# Shaping a minibinder against translation initiation factor 6

The starting design is a 64-residue helical minibinder that rests its second and third helices against translation initiation factor 6 from a Thermoplasmata archaeon.

Target sequence: MPVGRALFGGSPYLGVHLRATDSAAILPPSTPAALQHEVERLLGVRAHRTTVCDSELVGPLLAMNSNGAVVGDTIDVVERAVLERIVPVVVIRARQNALGNNLLANDHGALAHPELSDVAIGKIAEALGVPVHRGTLGGLGTVGMAGLATNRGVVVHPKATEHEVAFAGEVLGVPVHRSTANFGVPVVGACAIANSRAFITGRPTTPVEISHLQEGLAIFD

Starting binder: MKIAEELFERLKKAYGIENNEDMKDLARYLLFWKYAKIMEELGDTEEGYEKLEKEGRKIMSLFQ

Co-folded model of the target and the binder:
């Protein structure tokens, strides 16, 4: 079953603590060994332990796809070295410096917070190797929390408009569905991590929400 | 709990997240989650409250 439910130290917000792609998972140093093993088993990737910008909240601070990683300018040399073993790392100076919150990316494209500058957008596109377009999901510029993207599908905030859904699908190159997780939480990117093989969502996520996530992420038995 | 609530209210205003209900609820949860972890590690101490302030500011800055 390519679906897991978990807590990170009592927290159901797995997408806040963790980040994953088809190539790797990035976990904070305090991640329980059992959770690391579950991530590696379900997502079929090796996990790497680091903080990002002196924080264990990896998801909000790291945007990553198979081509590169994007982080803020307070990244230190040890953190960067861990990430560089996986993909090239590009440092972005932006007022909207929570790059994981402010980008929703896969290997086809990325949505970006509307307030990111053209210079930042250009650097992000080079780093991730994909086109980057400004947009919102459910009216939120924090698209990395309002959505959850893989190379097979995207799930977005239930209040995303038809325009937002259509544009996200155009940019990310995969089908888009609306859902919640964690028993009605609309910022699905905060609730779960996913790649093309599996997803792991917070333990409060209901069977109906799991069915919606499976459909939206194209993850079937 | 009361100290974490007072900190959240002060920082919510300082970082301007009052009008973003979905992110405000997430930020509040994370602050209280961090408070619980700090109390487990350091207890009801001056060091613990200083760490909570520092970590609280990091959390709230993610949601501006």
């Amino acid at each position: 079953m390519p679906v897991g439910r978990a807590l990170f130290g009592g927290s159901p917000y797995l997408g806040v603590h963790l980040r994953a792609t088809d190539s790797a998972a990035i976990l904070p140093p305090s991640t329980p060994a059992a959770l690391q093993h579950e991530v590696e088993r379900l997502l079929g990737v090796r996990a790497h332990r680091t903080t990002v910008c002196d924080s264990e909240l990896v998801g909000p601070l790291l945007a990553m796809n198979s081509n590169g990683a994007v982080v803020g300018d307070t990244i230190d040399v040890v953190e960067r070295a861990v990430l560089e073993r996986i993909v090239p790392v590009v440092v972005i100076r932006a007022r909207q410096n929570a790059l994981g919150n402010n980008l929703l990316a896969n290997d086809h494209g990325a949505l970006a917070h509307p307030e990111l500058s053209d210079v930042a957008i250009g650097k992000i596109a080079e780093a991730l190797g994909v086109p980057v377009h400004r947009g919102t999901l459910g009216g939120l510029g924090t698209v990395g929390m309002a959505g959850l993207a893989t190379n097979r599908g995207v799930v977005v905030h239930p209040k995303a408009t038809e325009h937002e859904v259509a544009f996200a699908g155009e940019v990310l190159g995969v089908p888009v569905h609306r859902s919640t997780a964690n028993f009605g939480v609309p910022v699905v990117g905060a609730c779960a991590i996913a790649n093309s093989r599996a997803f792991i969502t917070g333990r409060p996520t209901t069977p109906v929400e799991i069915s919606h996530l499976q459909e939206g992420l194209a993850i079937f038995d | 709990m009361k100290i974490a609530e007072e900190l959240f209210e002060r920082l919510k205003k300082a970082y301007g997240i009052e009008n973003n209900e979905d992110m405000k609820d997430l930020a509040r949860y994370l602050l209280f989650w961090k408070y619980a972890k700090i109390m487990e590690e350091l207890g009801d101490t001056e060091e613990g409250y200083e760490k909570l302030e520092k970590e609280g500011r990091k959390i709230m800055s993610l949601f501006q």

On binder helix 2, Asp22 hydrogen-bonds to target His157, while Leu26 and Leu30 cover target Val16. Tyr29, Trp33 and Lys37 hydrogen-bond to the target backbone at Gly9 and Gly10. On helix 3, Lys58 forms a salt bridge with target Asp54, and Leu62 nestles against target Leu57 and Pro60.

All structures and outcomes here are computed, with nothing measured in a laboratory. Each variant changes binder residues in the best design so far, and its changes carry forward only if it comes out ahead.

## Variant 1

What does Phe63→Ile/Gln64→Arg do?

Prediction: Computed binding goes down. Neither original residue holds a steady contact, and the variant cannot be placed reliably on the target, so contacts leave the loss unexplained.

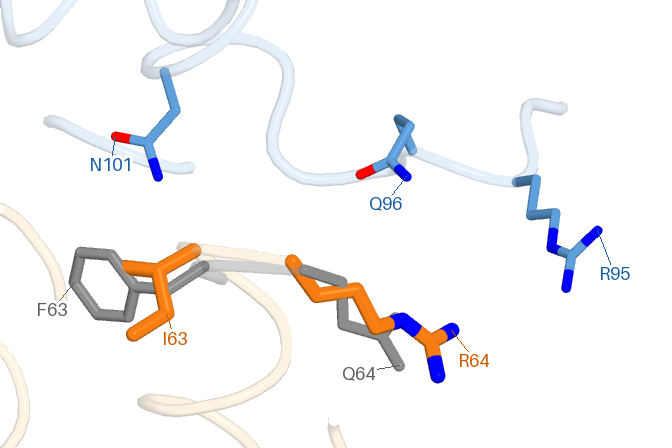
Phe63→Ile/Gln64→Arg near target Arg95, Gln96 and Asn101, with old side chains gray, new ones orange and target residues blue. These views use one predicted model apiece and draw its polar contacts as dashes; the text goes by what most predictions agree on, which may be fewer bonds.

## Variant 2

How does Glu6→Lys/Leu62→Ile fare?

Prediction: It comes out ahead, and both changes stay. Position 6 has no steady target contact. Ile62 keeps target Leu57, Pro60 and the backbone hydrogen bond to Asn101, but gives up Leu61 and Ala98. Isoleucine branches nearer the backbone and may suit this hydrophobic patch better, though its effect is not isolated.

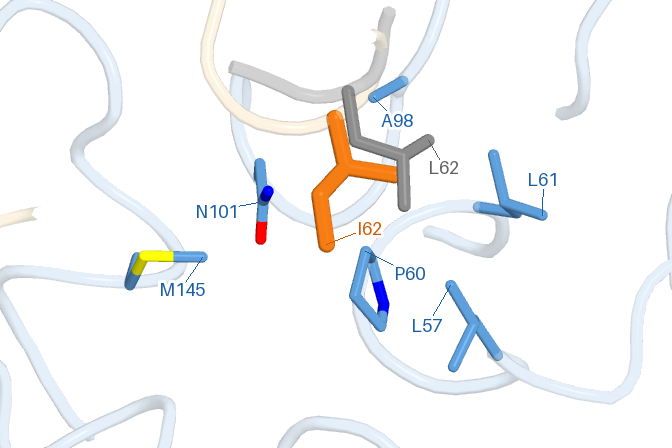
Leu62→Ile among target Leu57, Pro60, Leu61 and Ala98.

## Variant 3

What follows from Lys12→Thr/Ile62→Leu?

Prediction: Computed binding drops. Leu62 regains target Leu61 and Ala98, while binder Met23 loses target Met145. Position 12 has no steady contact either way, so this reversal strengthens the inference that position 62 prefers isoleucine, despite leucine's wider reach.

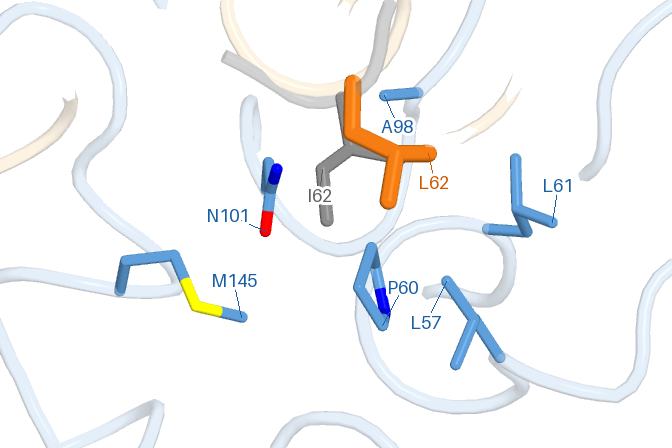
Ile62→Leu beside target Leu57, Pro60, Leu61 and Ala98.

## Variant 4

Where does Asp22→Phe/Ile62→Ser land?

Prediction: Far behind, with no dependable placement. Phenylalanine cannot replace aspartate's hydrogen bond to target His157, and small, polar serine offers little to target Leu57 and Pro60. Either could be responsible.

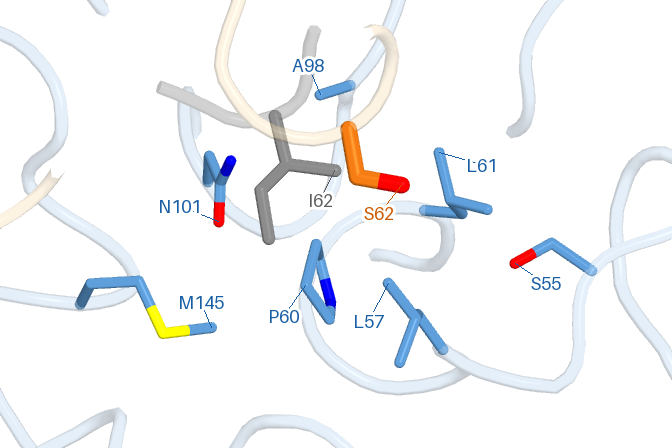
Ile62→Ser near target Leu57, Pro60 and Asn101.

## Variant 5

What happens with Ala14→Glu/Met60→Phe?

Prediction: Computed binding goes up sharply, and both changes carry forward. Neither position steadily touches the target, before or after. Elsewhere, binder Asp22 gains target Val187 and binder Met23 loses target Met145. These shifts hardly explain the gain; an effect on the binder's own fold is possible.

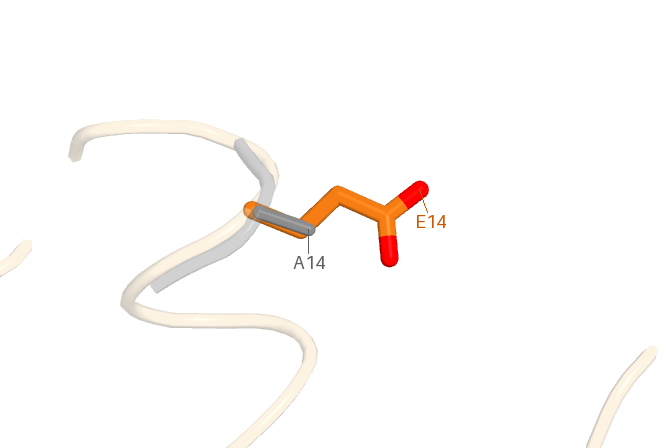
Ala14→Glu, with no target residue close enough to draw.

## Variant 6

How does Asp22→Pro/Ile62→Leu compare?

Prediction: It falls far behind. Pro22 touches target Pro186 instead of Val187 and loses the His157 hydrogen bond, which its side chain cannot form. Leu62 adds contact with target Leu57 and Leu61. The missing bond is a plausible cause, but leucine at 62 is already suspect.

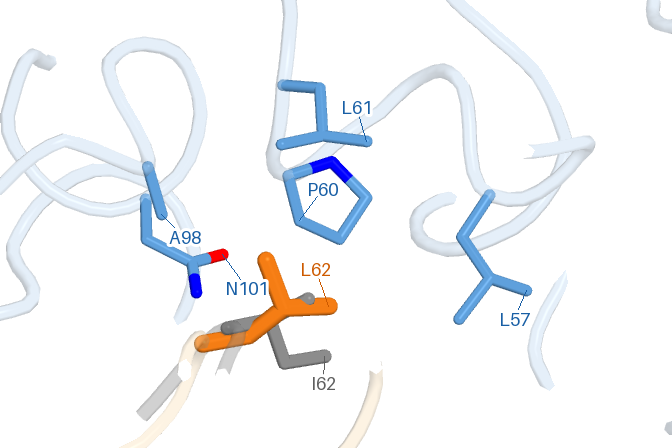
Ile62→Leu against target Leu57, Pro60 and Leu61.

## Variant 7

What is the effect of Lys37→Leu/Ile59→Leu?

Prediction: Computed binding goes down steeply. Position 59 touches target Leu57 either way, but Leu37 has no amine to donate a hydrogen bond to the target's Gly9 backbone. That loss seems the likelier cause.

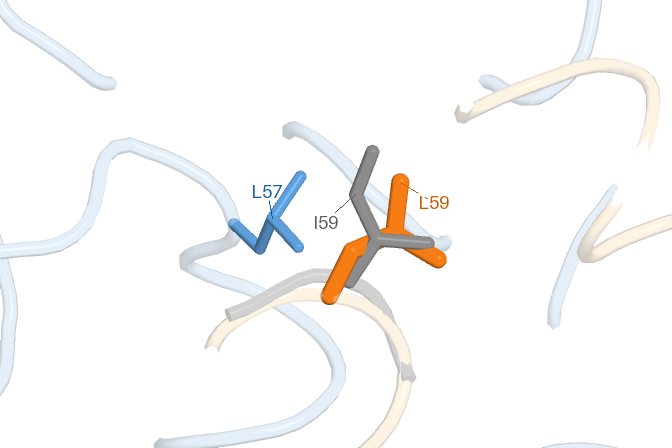
Ile59→Leu beside target Leu57.

## Variant 8

What comes of Ile59→Val/Phe63→Trp?

Prediction: The variant trails by a wide margin. The shorter Val59 only grazes target Leu57, and the bulkier Trp63 lies against target Asn101 instead of Met145. Both changes weaken a hydrophobic pairing, so both may contribute.

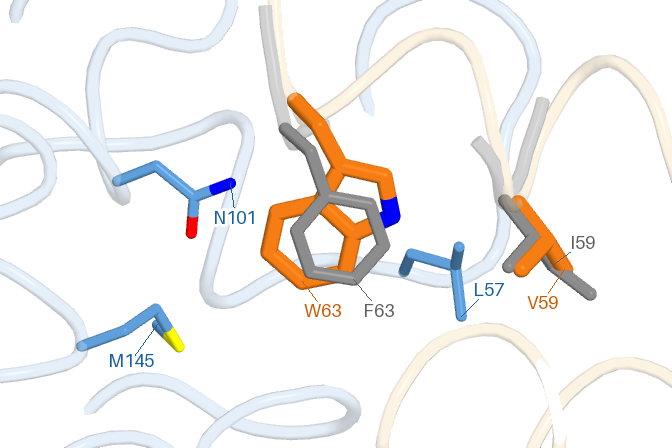
Ile59→Val/Phe63→Trp with target Leu57, Asn101 and Met145.

## Variant 9

How does the design respond to Leu26→His/Ser61→Glu?

Prediction: Computed binding falls heavily, and the binder's position becomes uncertain. Leu26 sits among target Tyr13, Val16 and Met145, a greasy patch that probably disfavors polar histidine. Ser61 only brushes target Asn97 and Ala98, though a longer, charged replacement could also interfere.

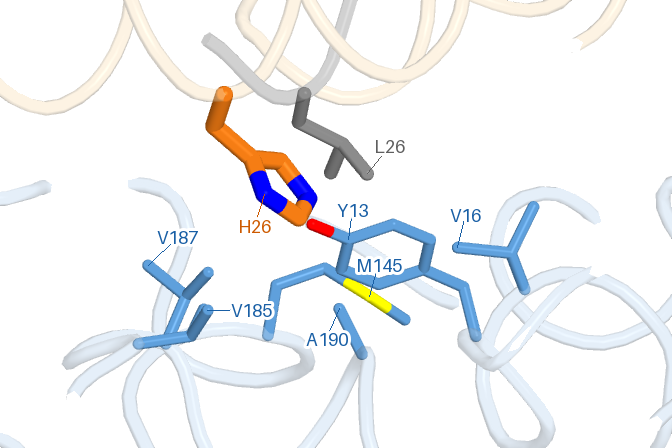
Leu26→His among target Tyr13, Val16 and Met145.

## Variant 10

What does Asp22→Met/Ile62→Tyr bring?

Prediction: A large drop in computed binding, without a trustworthy arrangement of the complex. Methionine lacks the carboxylate that bonds to target His157, and tyrosine may be too bulky beside target Pro60.

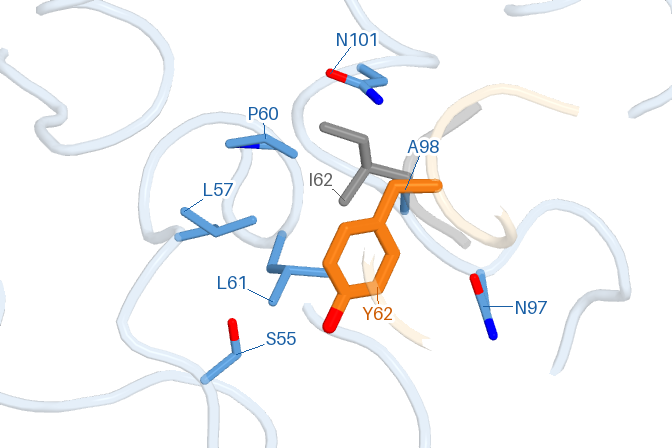
Ile62→Tyr near target Leu57, Pro60 and Asn101.

## Variant 11

How does Tyr29→Leu/Lys58→Glu turn out?

Prediction: It comes out far behind and cannot be positioned reliably. Leucine lacks the ring that lies along target Ser11, Pro12 and Tyr13, and the hydroxyl for bonding to Gly10. Glu58 puts a negative charge where lysine pairs with target Asp54, so repulsion may add to the loss.

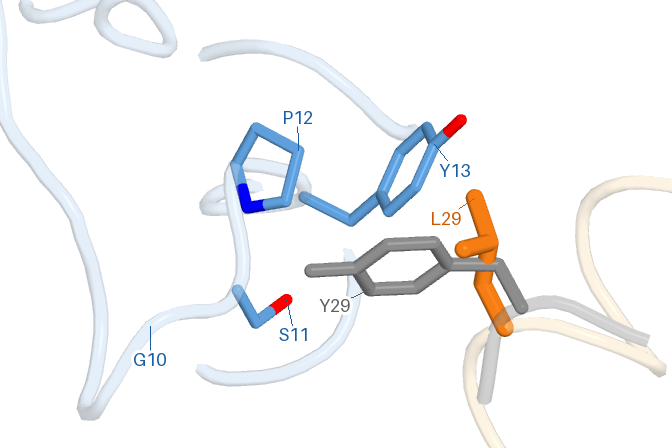
Tyr29→Leu along target Gly10, Ser11, Pro12 and Tyr13.

## Variant 12

What results from Met23→Lys/Tyr49→His?

Prediction: Computed binding goes up, and both changes are kept. Met23 only grazes target Thr142; Lys23 lightly touches Leu140 and Met145 as well. Position 49 has no steady contact. Binder Gln64 gains a backbone-to-backbone hydrogen bond with target Ala98, which may help, but neither change can be credited alone.

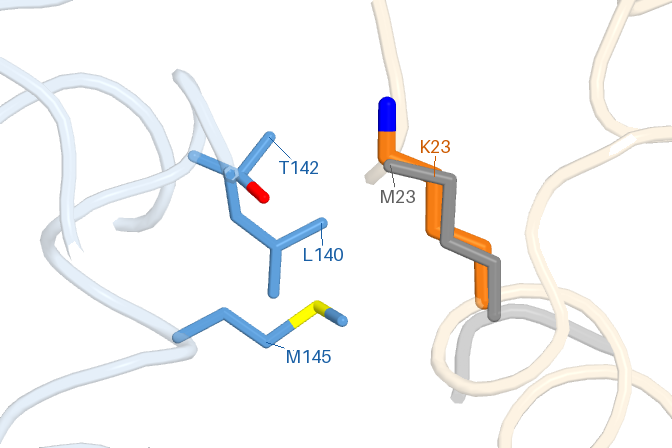
Met23→Lys near target Leu140, Thr142 and Met145.

## Variant 13

Where does Asp22→Met/Lys58→Asn leave the design?

Prediction: Far behind, with its placement unresolved. The changes remove the charged partners of target His157 and Asp54. Losing a polar anchor on each contacting helix could explain the result.

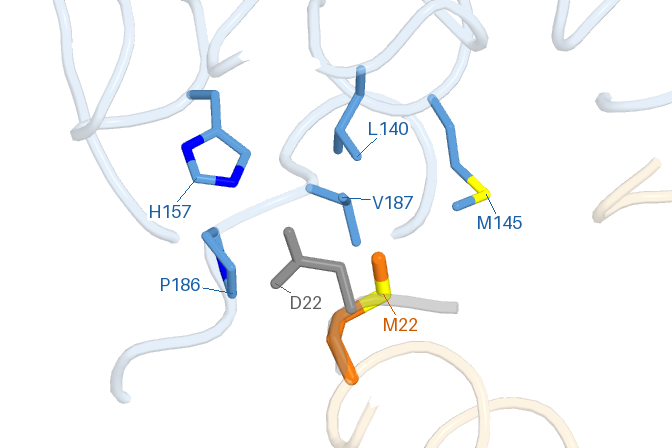
Asp22→Met near target His157, Pro186 and Val187.

## Variant 14

What does Asp22→Glu/Leu26→Ile do?

Prediction: Computed binding drops sharply. Glu22 keeps the hydrogen bond to target His157, but Ile26 retains only target Tyr13, losing Val16 and Met145. Binder Leu30 also loses Val16, and Gln64 its bond to target Ala98. Leucine's shape at 26 probably matters, although the longer Glu22 could also shift the helix.

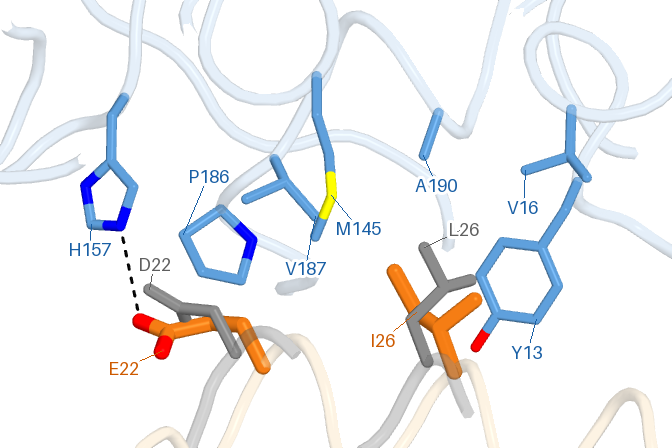
Asp22→Glu/Leu26→Ile with target Tyr13, Val16, Met145 and His157.

## Variant 15

How does Leu30→Phe/Gln64→Leu fare?

Prediction: It lands far behind. Phe30 reaches beyond target Val16 to Tyr13, His17 and Leu57, but binder Leu26 loses Val16, and binder Tyr29 loses target Gly10 and Pro12. The ring may displace its neighbors. Leu64 also trades backbone bonds with target Asn97, Ala98 and Asn102 for contacts with Arg95 and His113.

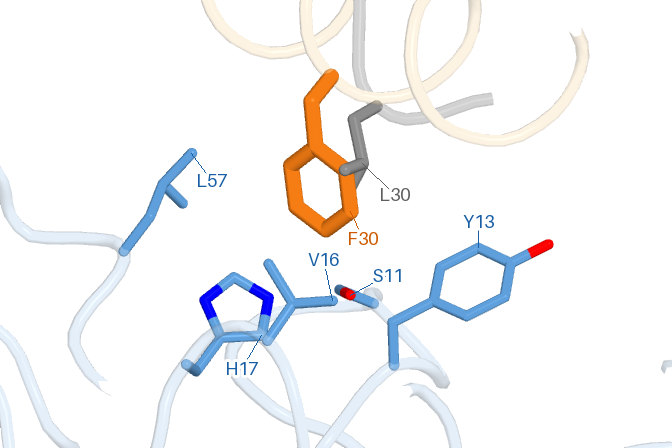
Leu30→Phe among target Tyr13, Val16, His17 and Leu57.

## Variant 16

What happens with Ile62→Leu/Gln64→Asp?

Prediction: Computed binding goes down greatly. Leu62 adds target Leu61, while binder Ile59 loses target Leu57. Asp64 gives up the tail's backbone hydrogen bonds and merely skims target Arg95, Gln96 and Asn102. A looser tail and altered helix 3 packing may both count.

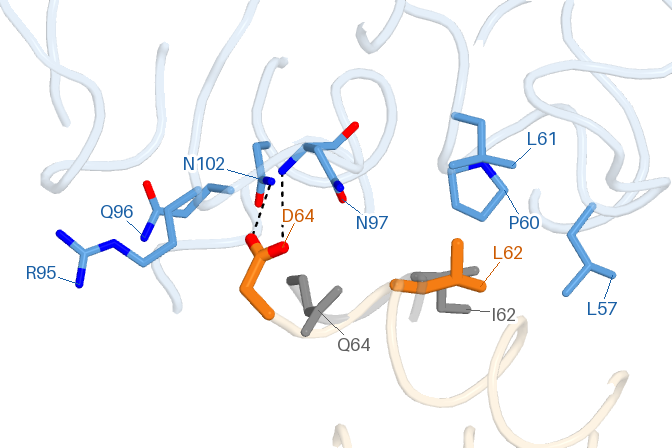
Ile62→Leu/Gln64→Asp near target Leu57, Leu61, Arg95 and Asn102.

## Variant 17

How does Trp33→Leu/Gln64→Lys compare?

Prediction: It comes out behind. Lys64 preserves the tail's backbone bonds, which points toward position 33. The smaller Leu33 touches target Gly10 and Ser11 but loses Phe8, His17 and the hydrogen bond to Gly9. Binder Lys37 and Leu30 also let go of target Gly9 and Val16, respectively.

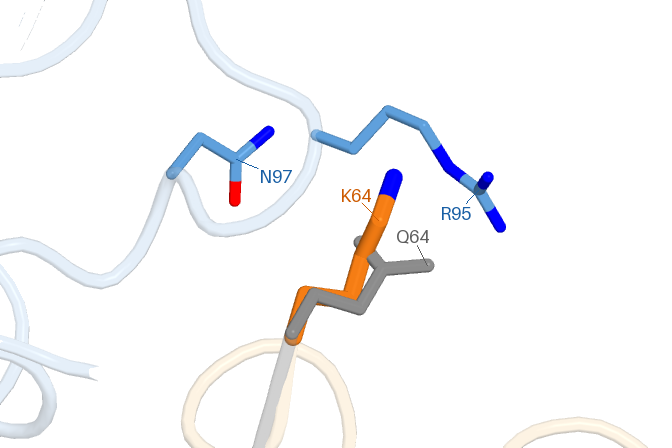
Gln64→Lys beside target Arg95 and Asn97.

## Variant 18

What follows from Lys23→Arg/Tyr29→Ile?

Prediction: Computed binding falls steeply, leaving no reliable placement. Arginine keeps the charge at a lightly engaged position, whereas isoleucine removes the ring and hydroxyl facing the target's Gly10 to Tyr13 loop. As in variant 11, losing tyrosine is a likely contributor.

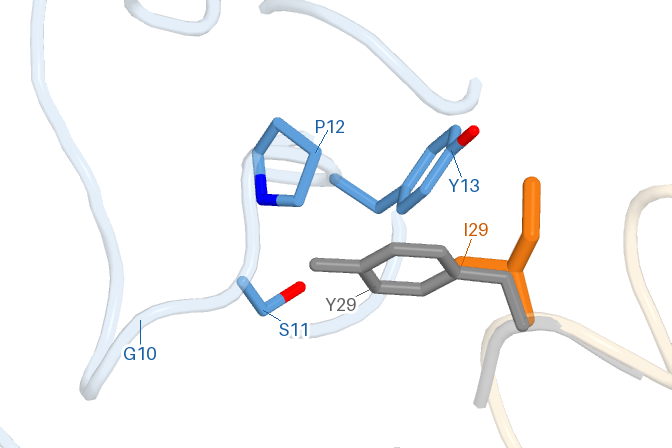
Tyr29→Ile along target Gly10, Ser11, Pro12 and Tyr13.

## The resulting design

Variant 12 is the best overall, far ahead of the start in the prediction and with a confidently modelled interface. It carries Glu6→Lys/Ala14→Glu/Met23→Lys/Tyr49→His/Met60→Phe/Leu62→Ile.

Final binder: MKIAEKLFERLKKEYGIENNEDKKDLARYLLFWKYAKIMEELGDTEEGHEKLEKEGRKIFSIFQ

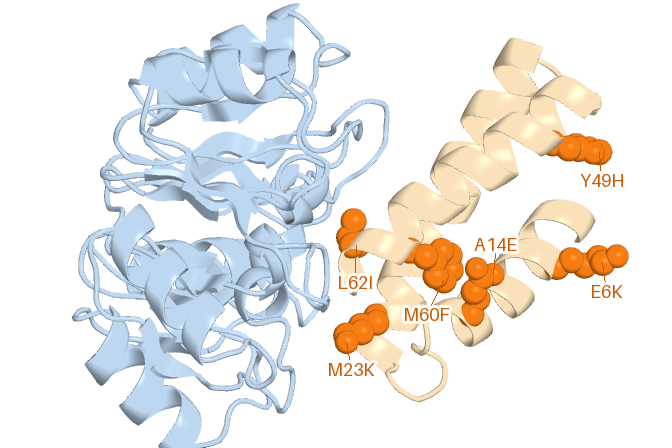
The final complex, with the target pale blue, the binder pale orange and side chains that differ from the start as orange spheres.

## What this target wants

Because the changes come in pairs, preferences at single positions are inferences. On binder helix 2, the predictions favor aspartate at 22 for target His157 and leucines at 26 and 30 over target Val16. They also favor hydrogen-bonding aromatics, Tyr29 and Trp33, along the target's Phe8 to Tyr13 loop, with Lys37 as another donor.

On helix 3, they favor positive Lys58 opposite target Asp54, isoleucines at 59 and 62 around target Leu57, and Phe63 against target Met145. At 64, glutamine or lysine preserves the tail's backbone bonds.

The predictions argue against removing polar anchors, shrinking those aromatics, or adding bulk at 30, 62 or 63. Extra contacts alone do not ensure better computed binding, and the gains here come with changes mostly outside the main interface, with its anchors left in place.